# Fitting an antibody to a charged and greasy site on a DNA methyltransferase

The target, a DNA methyltransferase from Bacillales or possibly one domain of it, presents a surface of mixed chemistry. Leucine, isoleucine and tyrosine side chains lie among glutamates and arginines, mostly on helices. A binder has to cover the nonpolar patches while leaving each nearby charge either a partner or access to water.

Target sequence: MDEELRESILGALEQVIDPELGIDIVNLGLVYDLDLDDSGKCTVTMTLTAMGCPLAGVIVDQVQTALRDLPEVKETEVNIVWNPPWSKDRLSRYAKIALGIS

Starting antibody Fv: VH: QVQLVQSGAEVKKPGSSVKVSCKASGGTFNIFSVHWVRQAPGQGLEWMGIIITSRGIVYYNQRFKGRVTITADESTSTAYMELSSLRSEDTAVYYCARFLDIPALKIRFAVWGQGTLVTVSS VL: DIVMTQTPLSLSVTPGQPASISCRSSQSLLDSNGDNLLHWYLQKPGQSPQLLIYEASNRASGVPDRFSGSGSGTDFTLKISRVEAEDVGVYYCMQDLQIARTFGQGTKLEIK

Predicted complex (target, then binder):
Amino acid sequence: MDEELRESILGALEQVIDPELGIDIVNLGLVYDLDLDDSGKCTVTMTLTAMGCPLAGVIVDQVQTALRDLPEVKETEVNIVWNPPWSKDRLSRYAKIALGIS
Amino acid sequence: QVQLVQSGAEVKKPGSSVKVSCKASGGTFNIFSVHWVRQAPGQGLEWMGIIITSRGIVYYNQRFKGRVTITADESTSTAYMELSSLRSEDTAVYYCARFLDIPALKIRFAVWGQGTLVTVSS
Amino acid sequence: DIVMTQTPLSLSVTPGQPASISCRSSQSLLDSNGDNLLHWYLQKPGQSPQLLIYEASNRASGVPDRFSGSGSGTDFTLKISRVEAEDVGVYYCMQDLQIARTFGQGTKLEIK
């Protein structure tokens, strides 16, 4: 995946807001991997801040909606994983400031 | 390609105010944080403050104590910096910048505006 | 605030020769992950600063491999193995360990 396309995908994913924290999934460090294959299938490997989150389906739908308008992305698969577990060390510096974490 | 485009150069009198704009363009990029940095002629870079646009949280360099106001309009993807009670020492190029880091993906980069020259003269 | 001190403040270099710039911080720039939050920028004449090196030693996208960074904690070095005419400008180190960013004084590189 070239850098410009990766930036476009990340920019689209910044529209997906975690409803508990009010910060996008990219800056929260919830996106672990992005892959786009030759057929235009984008696989987003990500986690959630808590296992069993009842809003997982909403977040998955929002990811798929956010990527729908990118012409290079024909299909989006969201792969929710729990390992490695999320921790605050994955926050961007923007997210740490926004959440009051030094 | 994401760009930060700033408003044009201004000439101001001492005691007046200036408001510089910084608009994100060239992509689907929303402004979540914007830094302001200035550079007096022949001098180094001086950090002025940051806004966390989604929260309206602002941190200021205390050197400017009460003279700087940083705001943002998410609907237009535009940040603003207003400097009041201008002095000749405030003559500088004013930059907006976004510093991005995503530790989970090992990504870091910076985007700077083109700069806005503010000249304060009587 | 974290004070950043650059040396030298000015360099005059013959094309093809190496250049070395030092940056020292008043306190360690290691974060809790063990990353050095020290970055190098180049400001070419009439342009905005552009990122060269991030986290002490990683080249930013599109930066030629003649640029390298090293150091840890409080002492950092930027090296240019063979200076070219396009490298003219002012080099700044910058820390973002704290919310308030601070910059070194700058090192002006000129062609002799």
């Amino acid at each position: 995946m070239d850098e410009e396309l990766r930036e476009s995908i990340l920019g689209a994913l910044e529209q997906v807001i975690d409803p508990e924290l009010g910060i996008d999934i990219v800056n929260l460090g919830l996106v672990y991997d992005l892959d786009l294959d030759d057929s235009g299938k984008c696989t987003v490997t990500m986690t959630l801040t808590a296992m069993g989150c009842p809003l997982a389906g909403v977040i998955v739908d929002q990811v798929q909606t956010a990527l729908r308008d990118l012409p290079e992305v024909k299909e989006t698969e969201v792969n929710i994983v729990w390992n490695p577990p999320w921790s605050k060390d994955r926050l961007s510096r923007y997210a740490k400031i926004a959440l009051g974490i030094s | 390609q994401v760009q930060l485009v700033q408003s044009g150069a201004e000439v101001k009198k001492p005691g007046s105010s200036v408001k510089v704009s910084c608009k994100a363009s060239g992509g689907t990029f929303n402004i979540f944080s914007v830094h302001w940095v200035r550079q007096a002629p022949g001098q180094g870079l001086e950090w002025m403050g940051i806004i966390i646009t989604s929260r309206g949280i602002v941190y200021y360099n205390q050197r400017f104590k009460g003279r700087v106001t940083i705001t943002a309009d998410e609907s237009t993807s535009t940040a603003y910096m207003e400097l009041s009670s201008l002095r000749s020492e405030d003559t500088a190029v004013y930059y907006c910048a976004r510093f991005l880091d995503i530790p989970a993906l090992k990504i870091r980069f910076a985007v700077w505006g083109q700069g806005t020259l503010v000249t304060v003269s009587s | 605030d974290i004070v950043m001190t650059q040396t030298p403040l000015s360099l005059s270099v013959t094309p093809g020769q190496p250049a070395s710039i030092s940056c020292r911080s008043s306190q360690s720039l290691l974060d809790s992950n063990g990353d050095n939050l020290l970055h190098w920028y180049l400001q070419k004449p009439g342009q905005s600063p552009q990122l060269l090196i991030y986290e002490a030693s990683n080249r930013a996208s599109g930066v030629p491999d003649r640029f390298s960074g090293s150091g840890s904690g409080t002492d950092f070095t930027l090296k240019i193995s063979r200076v070219e005419a396009e490298d003219v400008g002012v080099y700044y180190c910058m820390q973002d360990l704290q919310i308030a960013r601070t910059f070194g004084q700058g090192t002006k590189l000129e062609i002799k």

All structures and binding changes described here are computational predictions, not experimental observations. Antibody residues are marked VH or VL, and unmarked residues belong to the target. Numbering runs sequentially along each chain rather than by an antibody scheme. Each round mutates the best design so far, called the parent, and is judged against it.

## Round 1: VH S33A

VH S33, in CDR-H1, rests against target Y94. Predicted binding improves under VH S33A, and this variant becomes the parent.

Alanine keeps the contact with Y94. Removing the hydroxyl probably spares the cost of burying a polar group beside the ring, while keeping the side chain small.

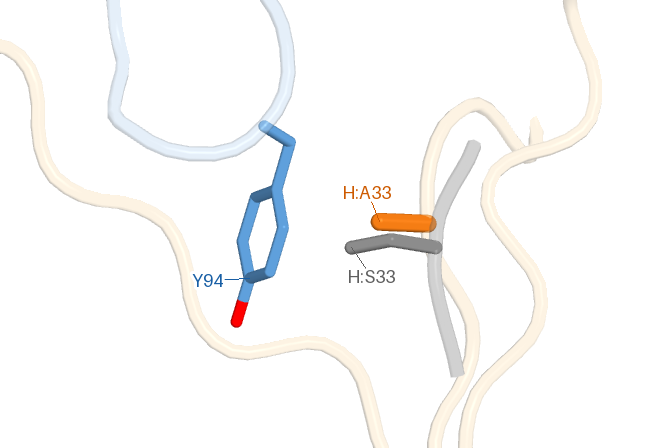
VH S33A beside target Y94, with the old side chain in gray, the new one in orange and target residues in blue. Only one of the repeated predictions is pictured each time, with dashes for its possible hydrogen bonds; some don't hold up in repeat predictions, and the text doesn't count them.

## Round 2: VH N30T

VH N30, also in CDR-H1, lies against E14 and hydrogen bonds to D24. The computed effect of threonine here is about neutral, so the parent stays.

Threonine only grazes G11, E14, Q15 and D24. The lost hydrogen bond seems to be worth little, perhaps because water can replace it.

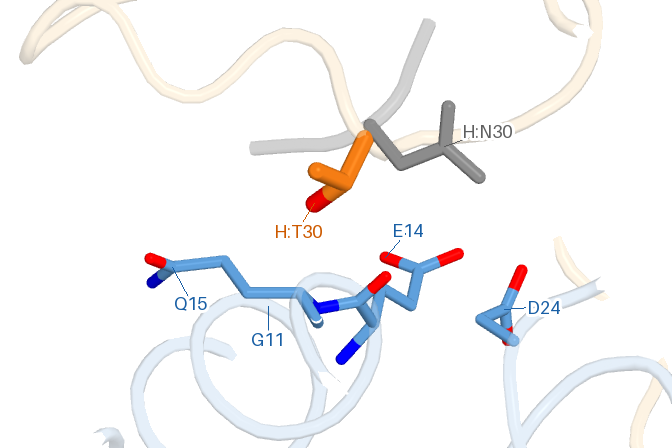
VH N30T with target G11, E14, Q15 and D24.

## Round 3: VH N30S

Serine now replaces the same asparagine beside E14 and D24. When binding is modelled, the result is near parity with the parent, which is retained.

Serine keeps the E14 contact without the bond to D24, again suggesting that this bond is dispensable.

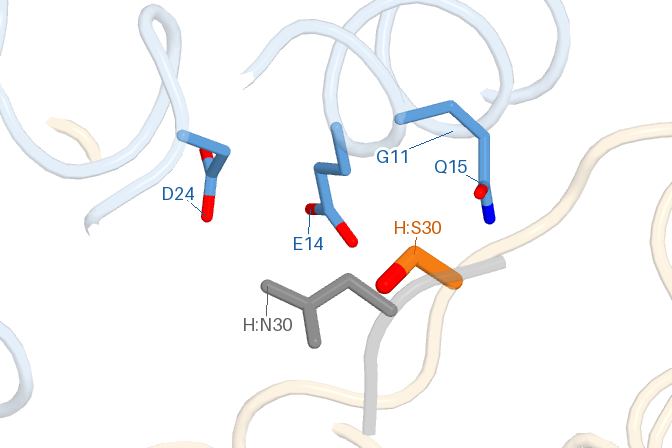
VH N30S with target G11, E14, Q15 and D24.

## Round 4: VH S54A

VH S54, in CDR-H2, brushes G22, I23 and A98. The alanine mutant is expected to bind much as the parent does, and is not kept.

Alanine stays in light contact with G22 and I23, and VL I99 gains a contact with Y94. The serine hydroxyl apparently contributes little.

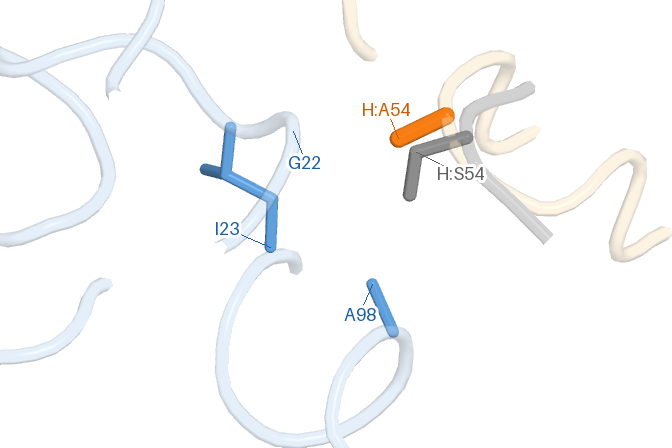
VH S54A with target G22, I23 and A98.

## Round 5: VH T28Q and VH A33I

In CDR-H1, VH T28 just reaches Q15, while VH A33 sits against Y94. The double mutant is predicted to be a far worse binder than the parent and is dropped.

No reliable pose emerges, so its contacts cannot be read. Isoleucine may be too bulky for a space that accepts serine and alanine, but the two mutations are not tested separately.

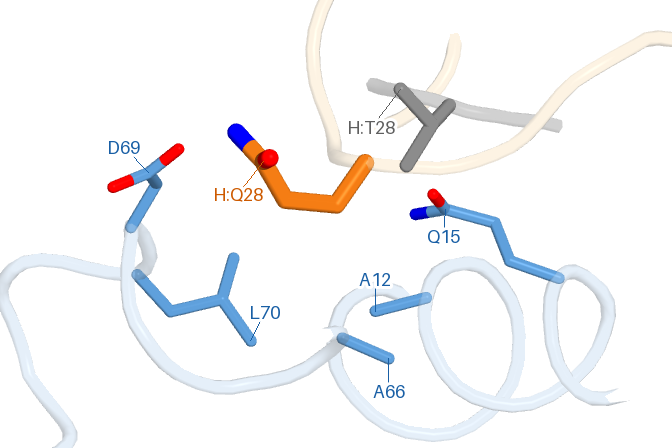
VH T28Q with target A12, Q15, A66, D69 and L70.

## Round 6: VH S54D and VH I107T

VH S54 skims G22, I23 and A98, and VH I107, in CDR-H3, leans on R6. Predicted binding is roughly preserved under this pair, and the parent stands.

Aspartate remains as loosely engaged as serine, while threonine hydrogen bonds to R6. That bond may compensate for the packing it replaces.

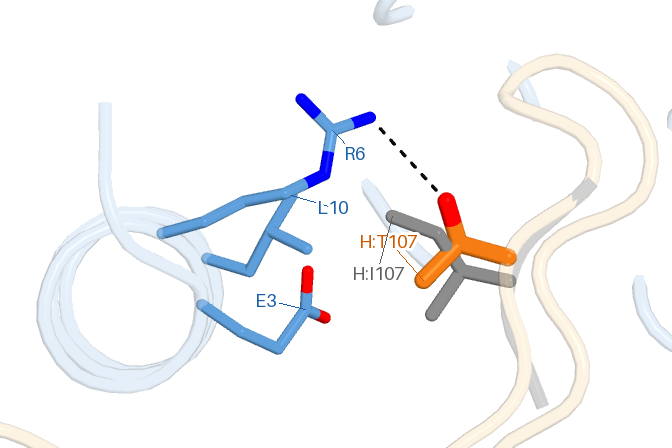
VH I107T with target E3, R6 and L10.

## Round 7: VH T28S

VH T28, with its marginal contact to Q15, loses a methyl group. The modelled effect on binding is essentially neutral, and the mutation is left behind.

Serine lies against A12 and Q15 and bonds to Q15 through both backbone and side chain. Elsewhere, VH L105 loses contact with V31, which may offset any local benefit.

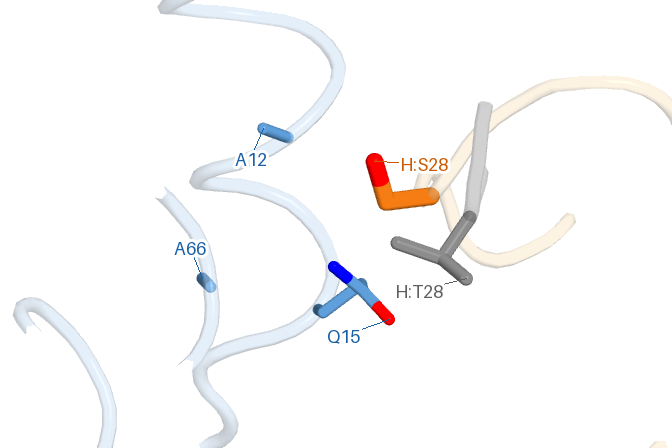
VH T28S with target A12, Q15 and A66.

## Round 8: VH N30R

A long, positive side chain replaces VH N30 next to E14 and D24. The binding prediction comes out about level with the parent, which is unchanged.

Arginine reaches I17 instead, and VH T28 gains a backbone hydrogen bond to Q15. Since asparagine, threonine, serine and arginine fare alike, this position probably has little influence.

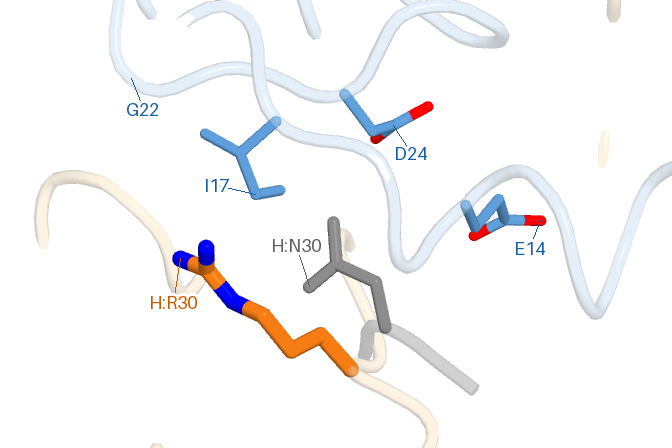
VH N30R with target E14, I17, G22 and D24.

## Round 9: VL D96Q and VL I99Q

In CDR-L3, VL D96 makes a backbone hydrogen bond to R93, and VL I99 meets I97. The mutant is expected to bind far less avidly than the parent and is discarded.

Its pose is too uncertain to interpret. Removing a negative charge near R93 and placing an amide against nonpolar I97 are both plausible costs, though neither is isolated.

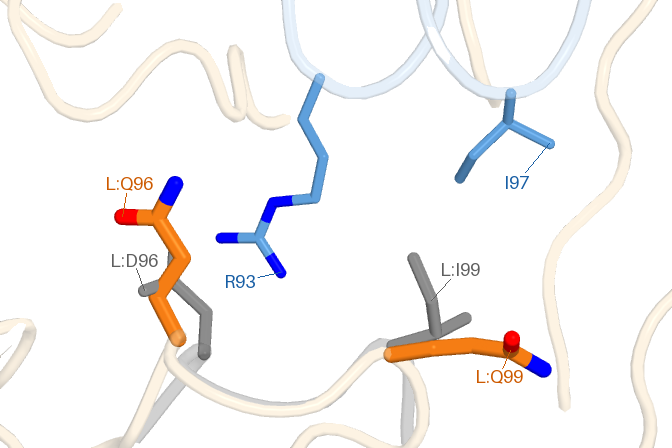
VL I99Q and VL D96Q, laid onto the parent's pose, with target R93 and I97.

## Round 10: VH L100F, VH F109Y and VL D96E

In CDR-H3, VH L100 grazes E14 and N27, and VH F109 lies on E7. VL D96 has its backbone bond to R93. The triple mutant is predicted to be a far better binder and becomes the parent.

Local contacts explain little of this: VH F100 brushes E14, VH Y109 still lies on E7, and VL E96 only just reaches R93. Elsewhere, VH D101 gains a hydrogen bond to the R93 backbone and VH I102 gains contact with L10. Together the mutations may seat CDR-H3 better, but none can be credited alone.

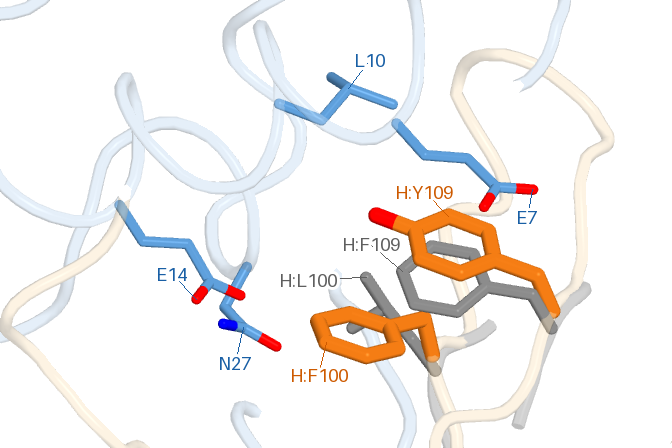
VH F109Y and VH L100F with target E7, L10, E14 and N27.

## Round 11: VH P103T and VL E96I

VH P103, in CDR-H3, nestles against R90, L91 and S92, while VL E96 lightly touches R93. Computed binding is severely impaired under these mutations, and the parent stays.

The variant cannot be placed on the target with confidence. Losing proline may loosen the loop, and, as in round 9, an acid near R93 disappears. Either change could be responsible.

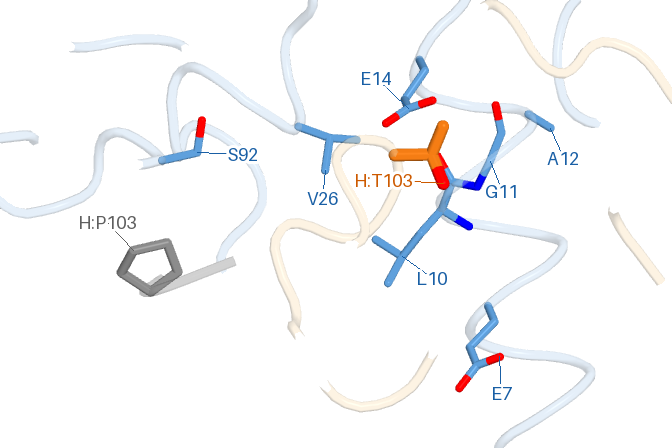
VH P103T, laid onto the parent's pose, with target E7, L10, G11, A12, E14, V26 and S92.

## Round 12: VH F29V, VH I102E and VL S61T

VH F29, in CDR-H1, skims Q15, VH I102 covers L10 and V26, and VL S61, in CDR-L2, meets E3. The predicted effect on binding is a large reduction, so none of the mutations is kept.

VH V29 packs against Q15, and VL T61 keeps E3 while bonding to E7. VH E102, however, only grazes V26 and G29. VH R55 also loses its bond to the A98 backbone, and VH L105 loses V31. A likely cause, though not isolated, is the charge placed on a nonpolar patch close to acidic E14.

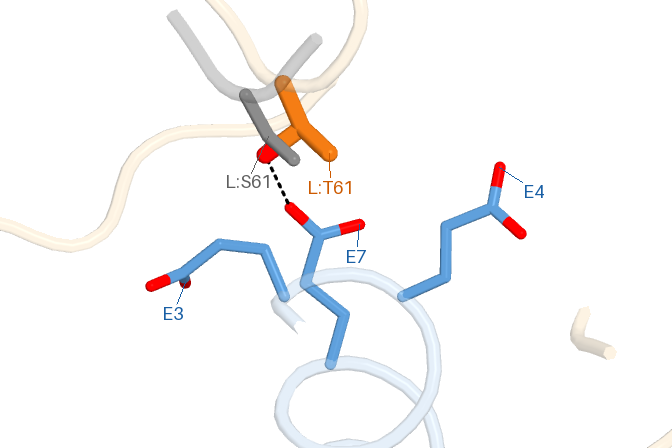
VL S61T with target E3, E4 and E7.

## Round 13: VH I102Y and VH I107L

Both isoleucines are in CDR-H3, VH I102 on L10 and V26 and VH I107 on R6. When binding is modelled, the result is a gain over the parent, and both mutations are carried forward.

Tyrosine keeps L10 and V26 and adds a hydrogen bond to E14, whereas leucine only brushes R6 and L10. A ring with a polar tip seems well matched to a greasy patch bordered by an acid, although the leucine's share is unknown.

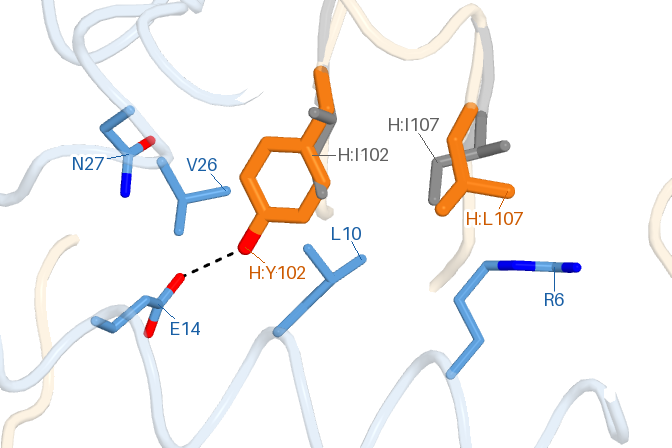
VH I102Y and VH I107L with target R6, L10, E14, V26 and N27.

## Round 14: VH G26L, VH Y102L and VH L105F

VH G26, in CDR-H1, just reaches S8. VH Y102 covers L10 and V26 and bonds to E14, while VH L105 lies across L10, V31, Y32 and D33. The mutant is expected to bind far less avidly than the parent and is set aside.

VH L26 remains peripheral, and VH F105 extends its reach to L34. VH L102 loses the E14 bond and most of its packing, and VH A104 leaves R90. The loss of tyrosine may be to blame, or the larger phenylalanine may displace the loop.

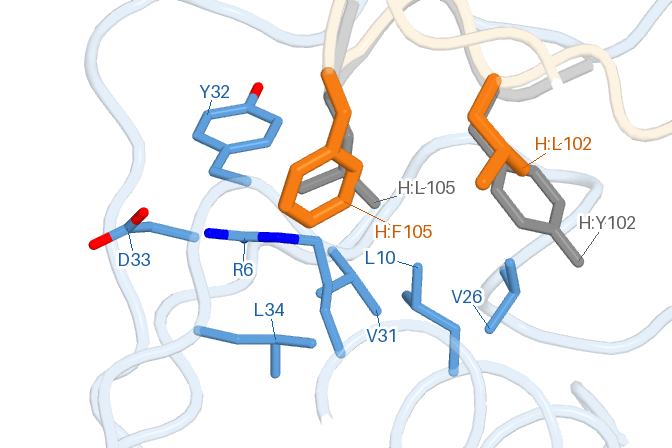
VH L105F and VH Y102L with target R6, L10, V26, V31, Y32, D33 and L34.

## Round 15: VH I52L, VH R55Y and VL L37Q

In CDR-H2, VH I52 rests on Y94 and I97, and VH R55 lies against A98 and bonds to the backbone of L21 and A98. VL L37, in CDR-L1, flanks R93. This variant is predicted to be a far worse binder, and the parent remains.

VH L52 and VL Q37 keep the same partners. VH Y55 touches I23 and A98 and bonds to the G22 backbone instead. Tyrosine probably cannot bridge backbone carbonyls as arginine does, though the other mutations may also contribute.

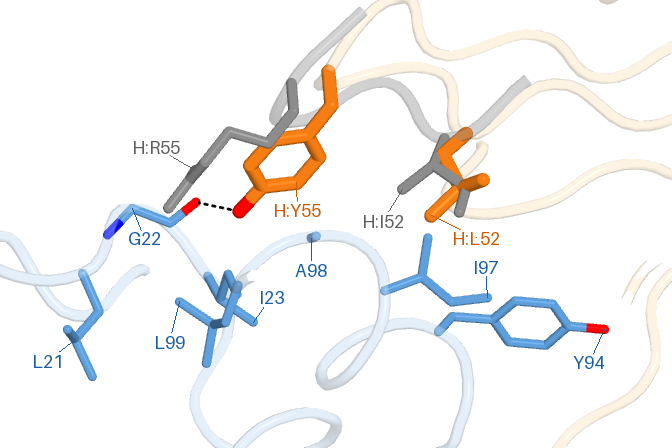
VH R55Y and VH I52L with target L21, G22, I23, Y94, I97, A98 and L99.

## Round 16: VH L107W and VH Y109A

VH L107 lightly touches R6 and L10, and VH Y109 lies on E7. Predicted binding is impaired under this pair, which is not adopted.

Tryptophan bonds to E3 and spreads over R6, E7 and L10, while alanine scarcely reaches E7. The added contacts may fail to repay the loss of the tyrosine ring, or tryptophan may carry a cost of its own.

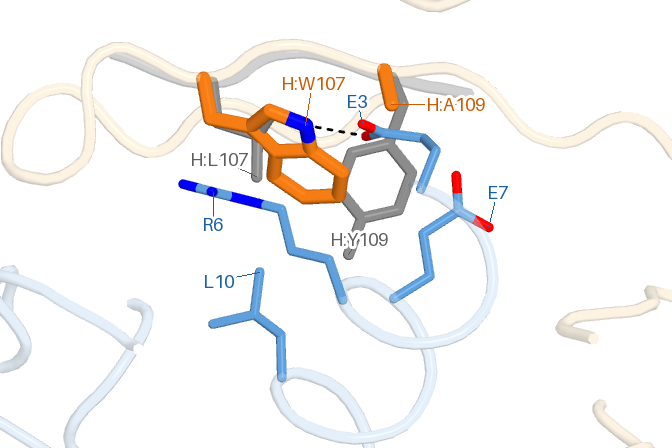
VH L107W and VH Y109A with target E3, R6, E7 and L10.

## Round 17: VH I52D

Aspartate replaces the isoleucine that rests on Y94 and I97. The computed effect on binding is a large reduction, so isoleucine stays.

VH D52 still touches Y94, and both it and VH S54 hydrogen bond to that residue. However, VH H35 loses its bond to Y94, VH I50 comes away from Y94, and both VH D52 and VH I57 lack the packing on I97. A charge appears to disrupt this largely nonpolar cluster at a cost that the new bonds cannot cover.

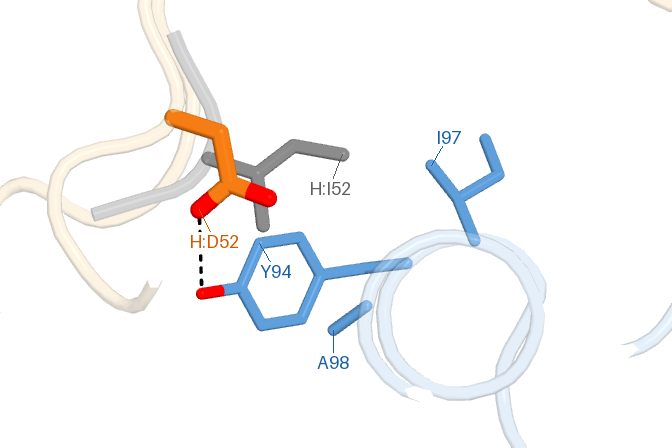
VH I52D with target Y94, I97 and A98.

## Round 18: VH Y109H

A smaller, more polar ring replaces VH Y109 against E7. The binding prediction shows a loss relative to the parent, and tyrosine is retained.

Histidine keeps the E7 contact and adds a hydrogen bond to it, but VH Y102 loses its bond to E14. The larger ring may help to position CDR-H3, which would also fit round 16.

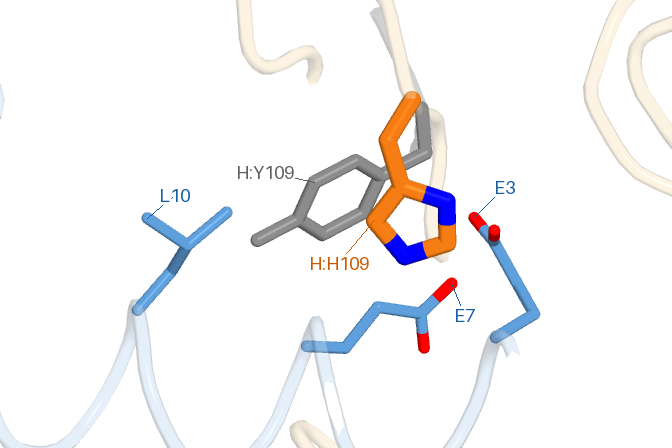
VH Y109H with target E3, E7 and L10.

## The resulting design

The best design is the variant from round 13, predicted to bind far better than the start. It carries VH S33A, VH L100F, VH I102Y, VH I107L, VH F109Y and VL D96E.

Final sequence: VH: QVQLVQSGAEVKKPGSSVKVSCKASGGTFNIFAVHWVRQAPGQGLEWMGIIITSRGIVYYNQRFKGRVTITADESTSTAYMELSSLRSEDTAVYYCARFFDYPALKLRYAVWGQGTLVTVSS VL: DIVMTQTPLSLSVTPGQPASISCRSSQSLLDSNGDNLLHWYLQKPGQSPQLLIYEASNRASGVPDRFSGSGSGTDFTLKISRVEAEDVGVYYCMQELQIARTFGQGTKLEIK

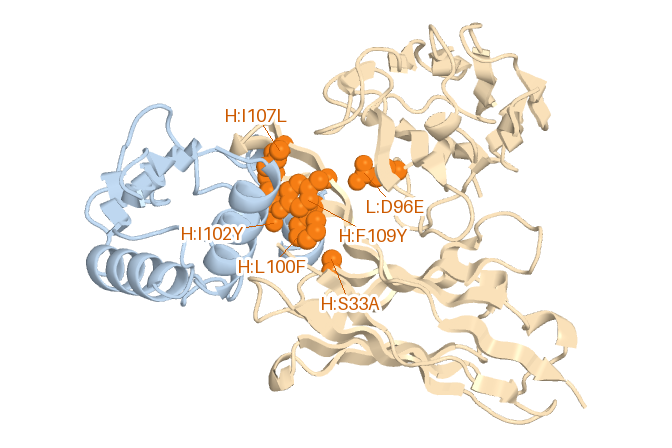
The whole final complex, with the target in pale blue, the binder in pale orange and side chains that differ from the start as orange spheres.

## What this target wants from a binder

Around Y94 and I97, the predictions favor a snug, mostly nonpolar cradle formed by VH F32, VH A33, VH I50, VH I52, VH I57 and VL I99, with VH H35 and VL R101 hydrogen bonding to Y94. Single mutations support a small nonpolar residue at VH 33 and a hydrophobic one at VH 52.

Along CDR-H3, they favor tyrosine at VH 102 to cover L10 and V26 while reaching E14, proline at VH 103 and leucine at VH 105, although this evidence comes from combined mutations. Against E7, tyrosine at VH 109 is preferred to histidine.

Near R93, they favor negative charge: VH D101, VL D31 and VL E96 form salt bridges with it in the final model. Arginine at VH 55 appears well suited to the backbone of L21 and A98. VH 30 and VH 54 tolerate every substitution tried, and VH 28 accepts serine.

The predictions argue against an acid at VH 52 and, less directly, against an acid at VH 102, bulk at VH 33 or loss of the acid at VL 96. They favor keeping the nonpolar clusters intact, with hydrogen bonds added only where the surrounding contacts survive.